The target is an EthD domain-containing protein from unclassified Chloroflexota, or possibly one domain of it.

Target sequence: MIKVVAMYSLPEGTDPEEFWKFHTEIHASDIKKAYGPRVKKYVINRVTRIIKGELKLFAIMETWFDNEEELAEADKAAKAARAASGKTVVDDFASRVTGSFRAIVEEKEIKL

Starting minibinder: GRAEEIERARRAFIEVNGLAYAKLREFQEAGDKRQADRAIALLDEIEDVHGAILIAPYEELMRRFGSLARRLRALRLS

Modelled complex:
Amino acid sequence: MIKVVAMYSLPEGTDPEEFWKFHTEIHASDIKKAYGPRVKKYVINRVTRIIKGELKLFAIMETWFDNEEELAEADKAAKAARAASGKTVVDDFASRVTGSFRAIVEEKEIKL
Amino acid sequence: GRAEEIERARRAFIEVNGLAYAKLREFQEAGDKRQADRAIALLDEIEDVHGAILIAPYEELMRRFGSLARRLRALRLS
């Protein structure tokens, strides 16, 4: 199983409460539908306060897939699926944010 | 200032990204897998520059988006 971490910021003038609702209700639904059973877990984290650092992230997303091939197929589906705007699900989201980043990560849970 | 530069770079991203998706759609509808794969590779590069908008110099961002736009316009059906 692999984990993908993604993050983005919002353009100036974007209403953060309206965007959070859009991301968690509309876009999340579009992603869930496009990814289908390939995505095993999907978590959207809103940054509520930056403790330290100058990178003004709005949200951090976590998704889990069985392997990189499943991730590649899921991404392909999201690039083909249509959002209500008529753009692809990926393009619709990308056009609403500033600066995005994605990485495959290795998780290591340290027992407390 | 910096805020204006970030917004201009974001608008350039929107234009280049939109062109890339239009090209990809054209090639997929024509069944042109080779050119579709090339458009996908350029979409990956566009995503990299999008991720750099908040941290890279403005002139570098605009140069990279300009180069991507020219490469996209050169892509044509086989």

All structures and binding effects here are model predictions, and experiments might show otherwise.

## Mutant 1

The binder receives F13->I, R25->L, E47->V and I53->T. F13 rests on target A94 and R25 lies near the like-charged target R82, while E47 and I53 only graze the target. Predicted affinity is lower than for the starting design, which remains the current lead. No reliable complex emerges, so any relief of charge repulsion is apparently outweighed.

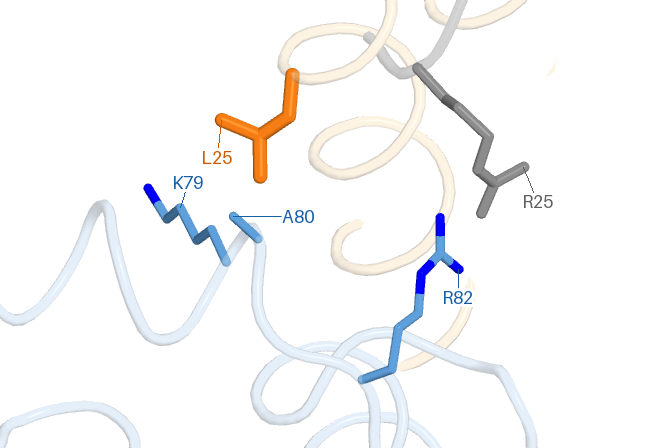
R25->L overlaid on the earlier pose near target K79, A80 and R82, with the old side chain gray, the new one orange and target residues blue. In every panel, a dashed line is a polar contact in that particular model; some don't hold up in repeat predictions, and the text doesn't count them.

## Mutant 2

N17->R, Y21->R and R25->Q alter the binder's first helix, where N17 hydrogen-bonds to target D91, Y21 lies against target K79, T88 and D91, and R25 neighbors target R82. The mutant underperforms in silico. Its placement is uncertain, and an arginine near target K79 may simply introduce another repulsion.

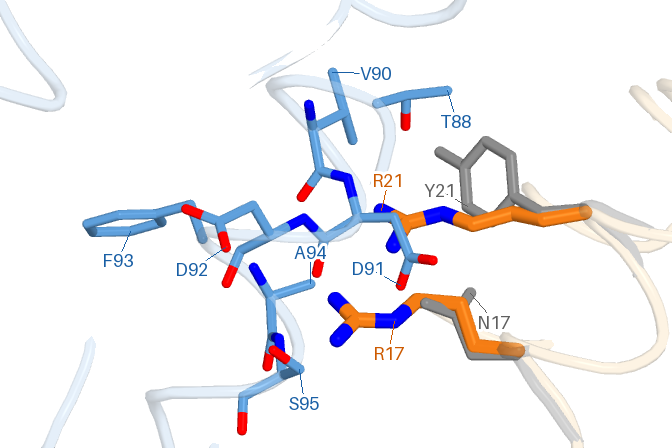
Y21->R and N17->R overlaid on the earlier pose near target T88, D91 and D92.

## Mutant 3

Next come G1->S, I40->Y and H50->Q. Binder G1 and I40 have no steady target contact, whereas H50 hydrogen-bonds to target S100 and the backbone of V97 and G99. Predicted binding is greatly improved, and this mutant becomes the current lead.

On the second helix, Y40 now packs against target K76 and K79, while Q50 bonds to target S100 and the A94 backbone. S1 makes no lasting contact. Binder Y21 trades target T88 and D91 for R82 and A83, L24 gains target A83, and N17 loses its bond to D91. An aromatic ring suits the long hydrocarbon stems of lysines, which may explain the gain, although no replacement is tested alone.

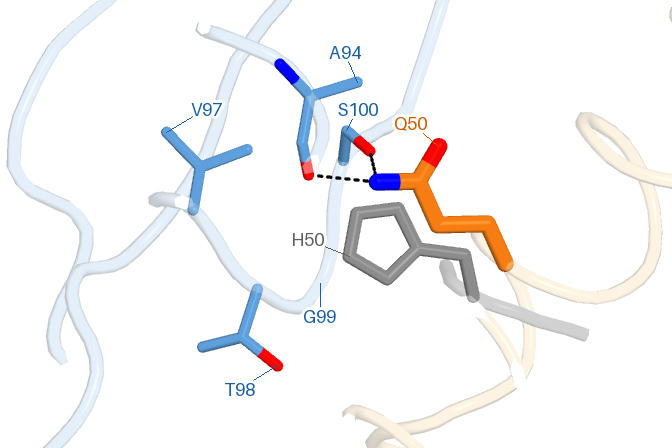
H50->Q beside target A94, V97, G99 and S100.

## Mutant 4

This mutant carries R10->V, Y21->D, L24->Y and L43->E. Binder R10 touches target P11 and bonds to the S95 backbone, and the other three positions all contact target K79. Predicted affinity is much lower, with no dependable pose. Valine cannot make arginine's side-chain hydrogen bond, and the acids probably cover the lysine's stem poorly.

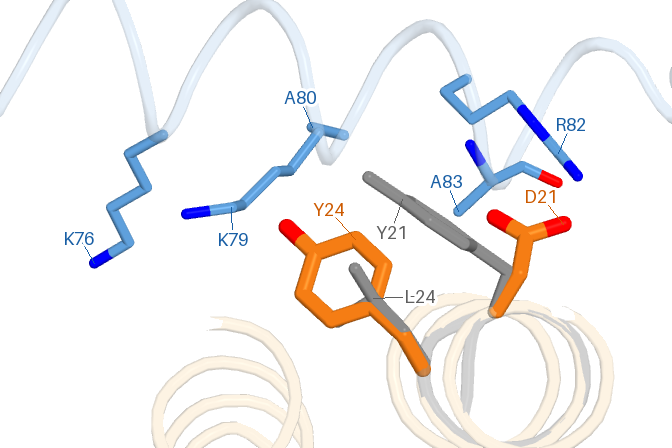
Y21->D and L24->Y overlaid on the earlier pose near target K79, R82 and A83.

## Mutant 5

L24->M, R25->N and D44->A affect two binder residues that touch target A83, as well as the salt bridge from D44 to target K79. The combination is expected to reduce affinity sharply. The binder finds no clear position, plausibly in part because alanine cannot pair with the lysine's charge.

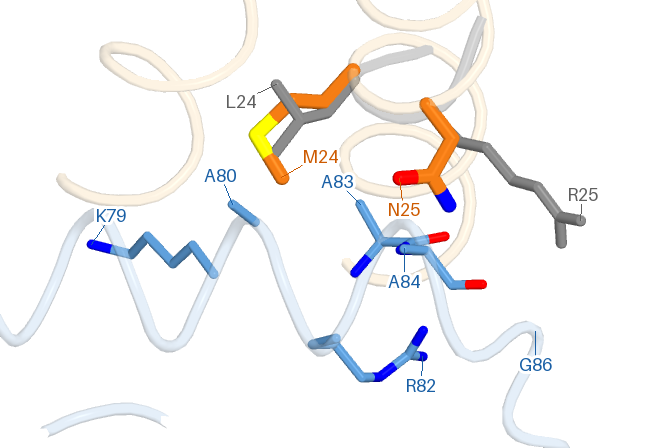
R25->N and L24->M overlaid on the earlier pose near target K79, R82 and A83.

## Mutant 6

The replacements Y21->Q, L24->D and Q28->F fall along the binder face that meets target K79, A80, R82 and A83. Predicted binding is strongly reduced, and the complex is poorly defined. Polar groups at positions 21 and 24 likely make poor partners for alanine methyl groups and the stems of basic side chains.

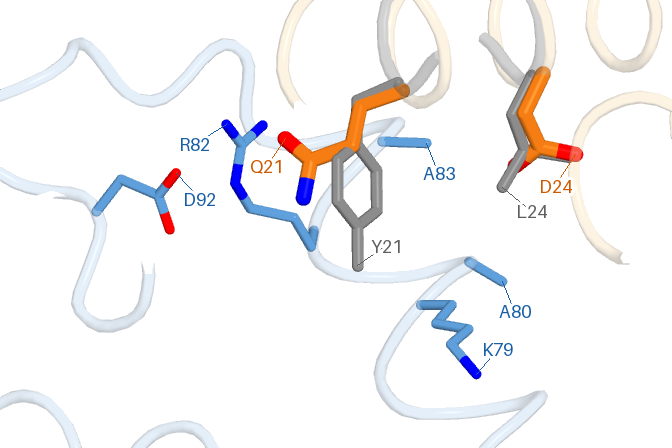
Y21->Q and L24->D overlaid on the earlier pose near target K79, R82 and A83.

## Mutant 7

Y21->W, L24->M and L43->R change three binder residues around target K79, and L54->H changes a loop residue resting on target G99. The mutant underperforms badly in silico, without a trustworthy pose. Arginine could repel K79, and tryptophan may be too bulky for the tyrosine's place.

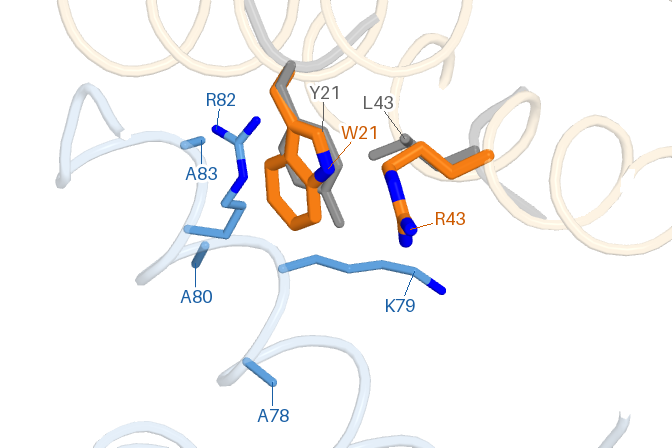
Y21->W and L43->R overlaid on the earlier pose near target K79, R82 and A83.

## Mutant 8

Here the binder takes R25->L, Y40->Q and L54->I, at positions touching target A83, the K76 and K79 pair, and G99, respectively. Predicted affinity is far lower. No binding mode is well supported, and losing the ring against the two lysines is one plausible cause.

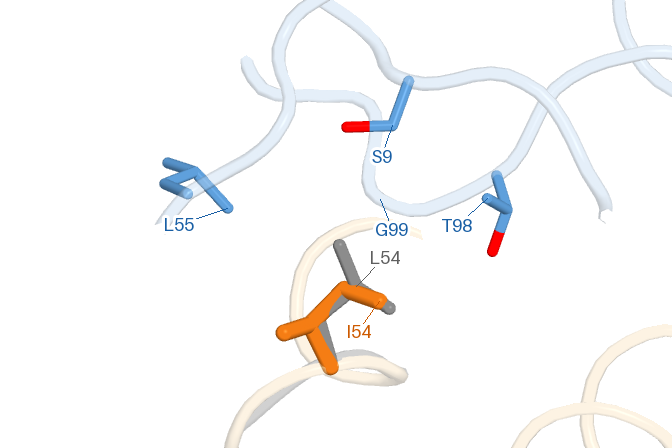
L54->I overlaid on the earlier pose near target S9, T98 and G99.

## Mutant 9

Q28->L, K33->E and A41->G accompany Q50->H, which restores the original residue. Binder Q28 touches target A80, Q50 bonds to target A94 and S100, and K33 and A41 lack steady target contacts. Predicted affinity is higher, so all four replacements pass into the current lead.

L28 keeps the A80 contact with a nonpolar side chain better matched to alanine. H50 retains both hydrogen bonds, adds another to the target V97 backbone and packs against that valine. Either change could contribute, and E33 and G41, though still without lasting contacts, cannot be excluded.

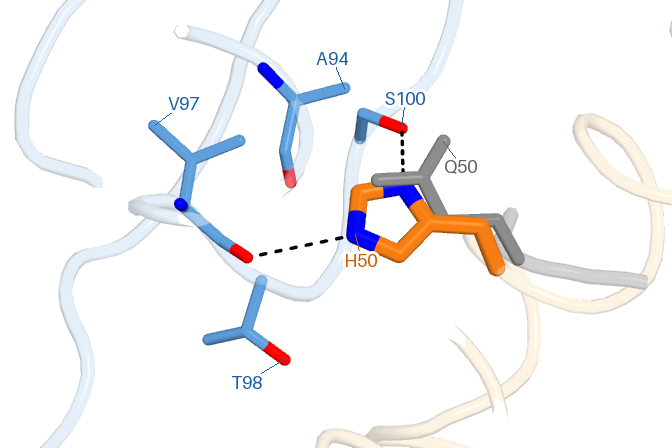
Q50->H beside target A94, V97 and S100.

## Mutant 10

R10->K, D44->H and L54->F modify binder contacts with target P11 and S95, with K79, and with T98 and G99, respectively. Predicted binding is markedly reduced, leaving no credible pose. The D44 salt bridge is given up, and lysine may not reproduce arginine's hydrogen-bond geometry despite sharing its charge.

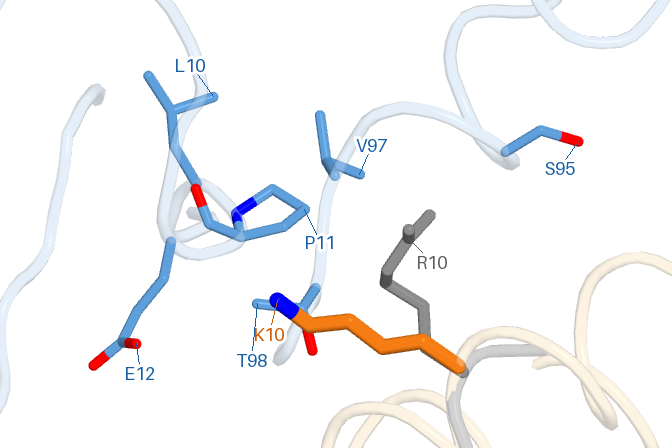
R10->K overlaid on the earlier pose near target P11, S95 and T98.

## Mutant 11

The set is R25->Y, L43->F, E47->F and L54->K. In the current lead, R25 touches target A83, L43 packs against target K79, E47 forms a salt bridge with that lysine, and L54 covers target T98 and G99. These changes are expected to reduce affinity substantially. With the pose unresolved, crowding and the lost charge pair are only possible explanations.

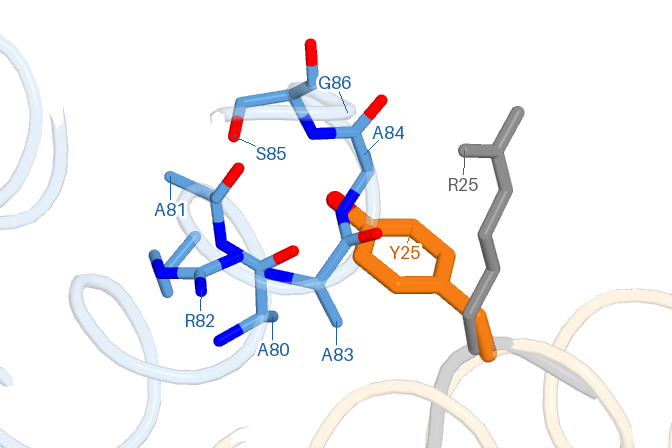
R25->Y overlaid on the earlier pose near target R82, A83 and A84.

## Mutant 12

Y40->K, L43->H and E47->K all replace binder residues that contact target K79. Predicted affinity is much lower, and the binder adopts a different pose. K40 now meets target I26, S29 and D30, H43 touches target I26, and K47 sits near the like-charged target R96. Added positive charge probably disfavors the original lysine-bearing site.

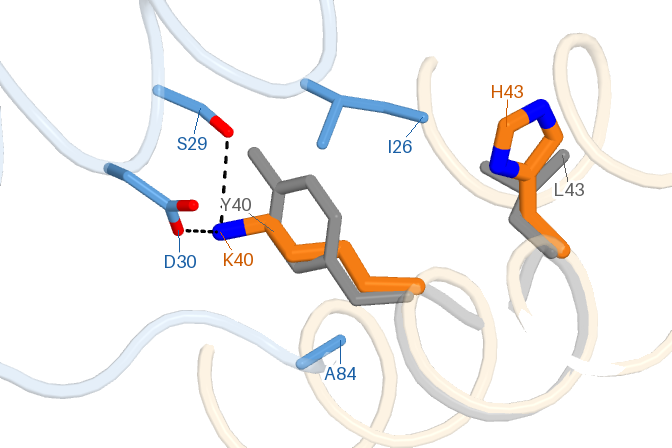
Y40->K and L43->H, with the old binder overlaid on the new pose, near target I26, S29 and D30.

## Mutant 13

This mutant combines H50->Y, G51->A and L68->M. Binder H50 bonds to target A94, V97 and S100, G51 brushes target G99 and S100, and L68 has no steady target contact. It underperforms by a wide margin in silico and cannot be placed reliably. Tyrosine likely fails to reproduce the compact histidine's hydrogen bonds.

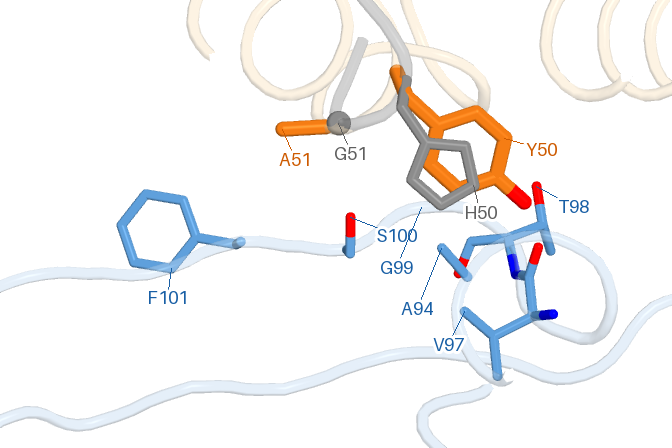
H50->Y and G51->A overlaid on the earlier pose near target A94, V97, G99 and S100.

## Mutant 14

I14->T, E47->Q and L54->H alter the binder's packing against target V89 and S95, its salt bridge to K79 and its contact with T98 and G99. Predicted binding is severely reduced, and no convincing complex forms. Less nonpolar surface and a neutralized acid could both contribute.

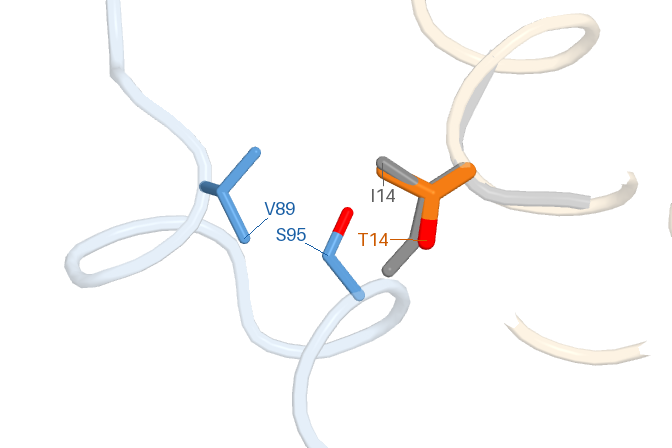
I14->T overlaid on the earlier pose near target V89 and S95.

## Mutant 15

The binder receives I6->V, R10->L, G51->R and L54->T. I6 has no lasting target contact, R10 engages target P11 and S95, and G51 and L54 lie by the target loop around G99. Predicted affinity is far lower, with an indeterminate pose. Leucine cannot supply the bond to S95, and arginine may not fit the glycine's space.

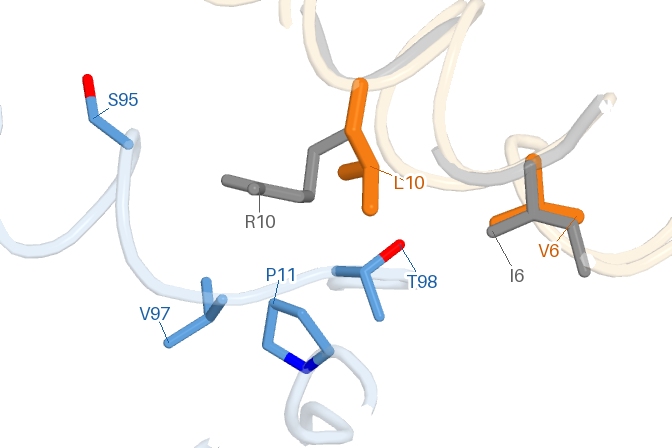
R10->L and I6->V overlaid on the earlier pose near target P11, S95 and T98.

## Mutant 16

The replacements are N17->R, Y40->D, L43->E and H50->Y. Binder N17 skims target D92 and A94, Y40 and L43 flank target K79, and H50 bonds to target A94, V97 and S100. Together they are expected to reduce affinity greatly.

R17 pairs with target D92 but approaches the like-charged R82. D40 and E43 both form salt bridges with target K79, while binder E47 loses its own. Y50 keeps only the bond to target V97, and binder R10 leaves target P11. The new charge pairs apparently cannot compensate for the lost packing and hydrogen bonds.

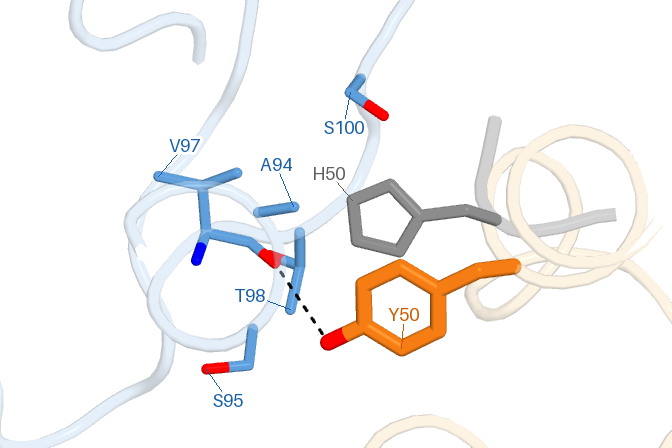
H50->Y beside target A94, V97 and S100.

## What the predictions favor

The best design is mutant 9, which carries G1->S, Q28->L, K33->E, I40->Y and A41->G and far outperforms the start in silico, with a confidently modelled interface.

Final sequence: SRAEEIERARRAFIEVNGLAYAKLREFLEAGDERQADRAYGLLDEIEDVHGAILIAPYEELMRRFGSLARRLRALRLS

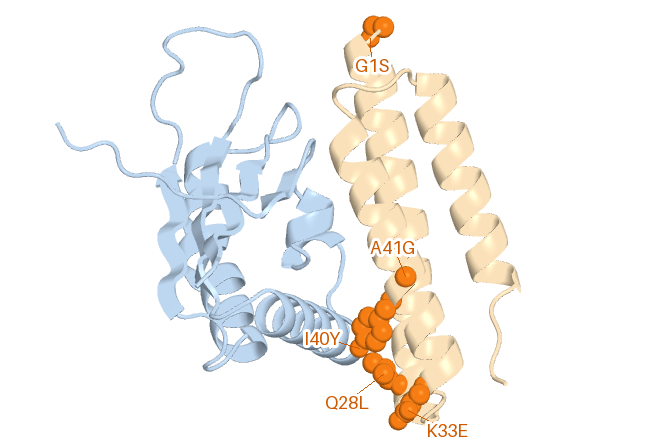
The final complex, with the target pale blue, the binder pale orange and side chains that differ from the start as orange spheres.

The predictions favor surrounding target K79 with both packing and charge: binder Y21, L24, Y40 and L43 lie against it, while D44 and E47 supply salt bridges. Binder R25 and L28 extend the coverage to target A83 and A80. Around target V89 and A94 to S100, the favored pattern is nonpolar F13, I14 and L54, with R10 and H50 providing hydrogen bonds to the backbone.

The models argue against positive charge facing target K79, acids in place of the nonpolar residues around it, removal of its salt bridges, and tyrosine at binder position 50. Because every mutant combines several replacements, these preferences are inferences about groups of changes, and no single residue's contribution is established.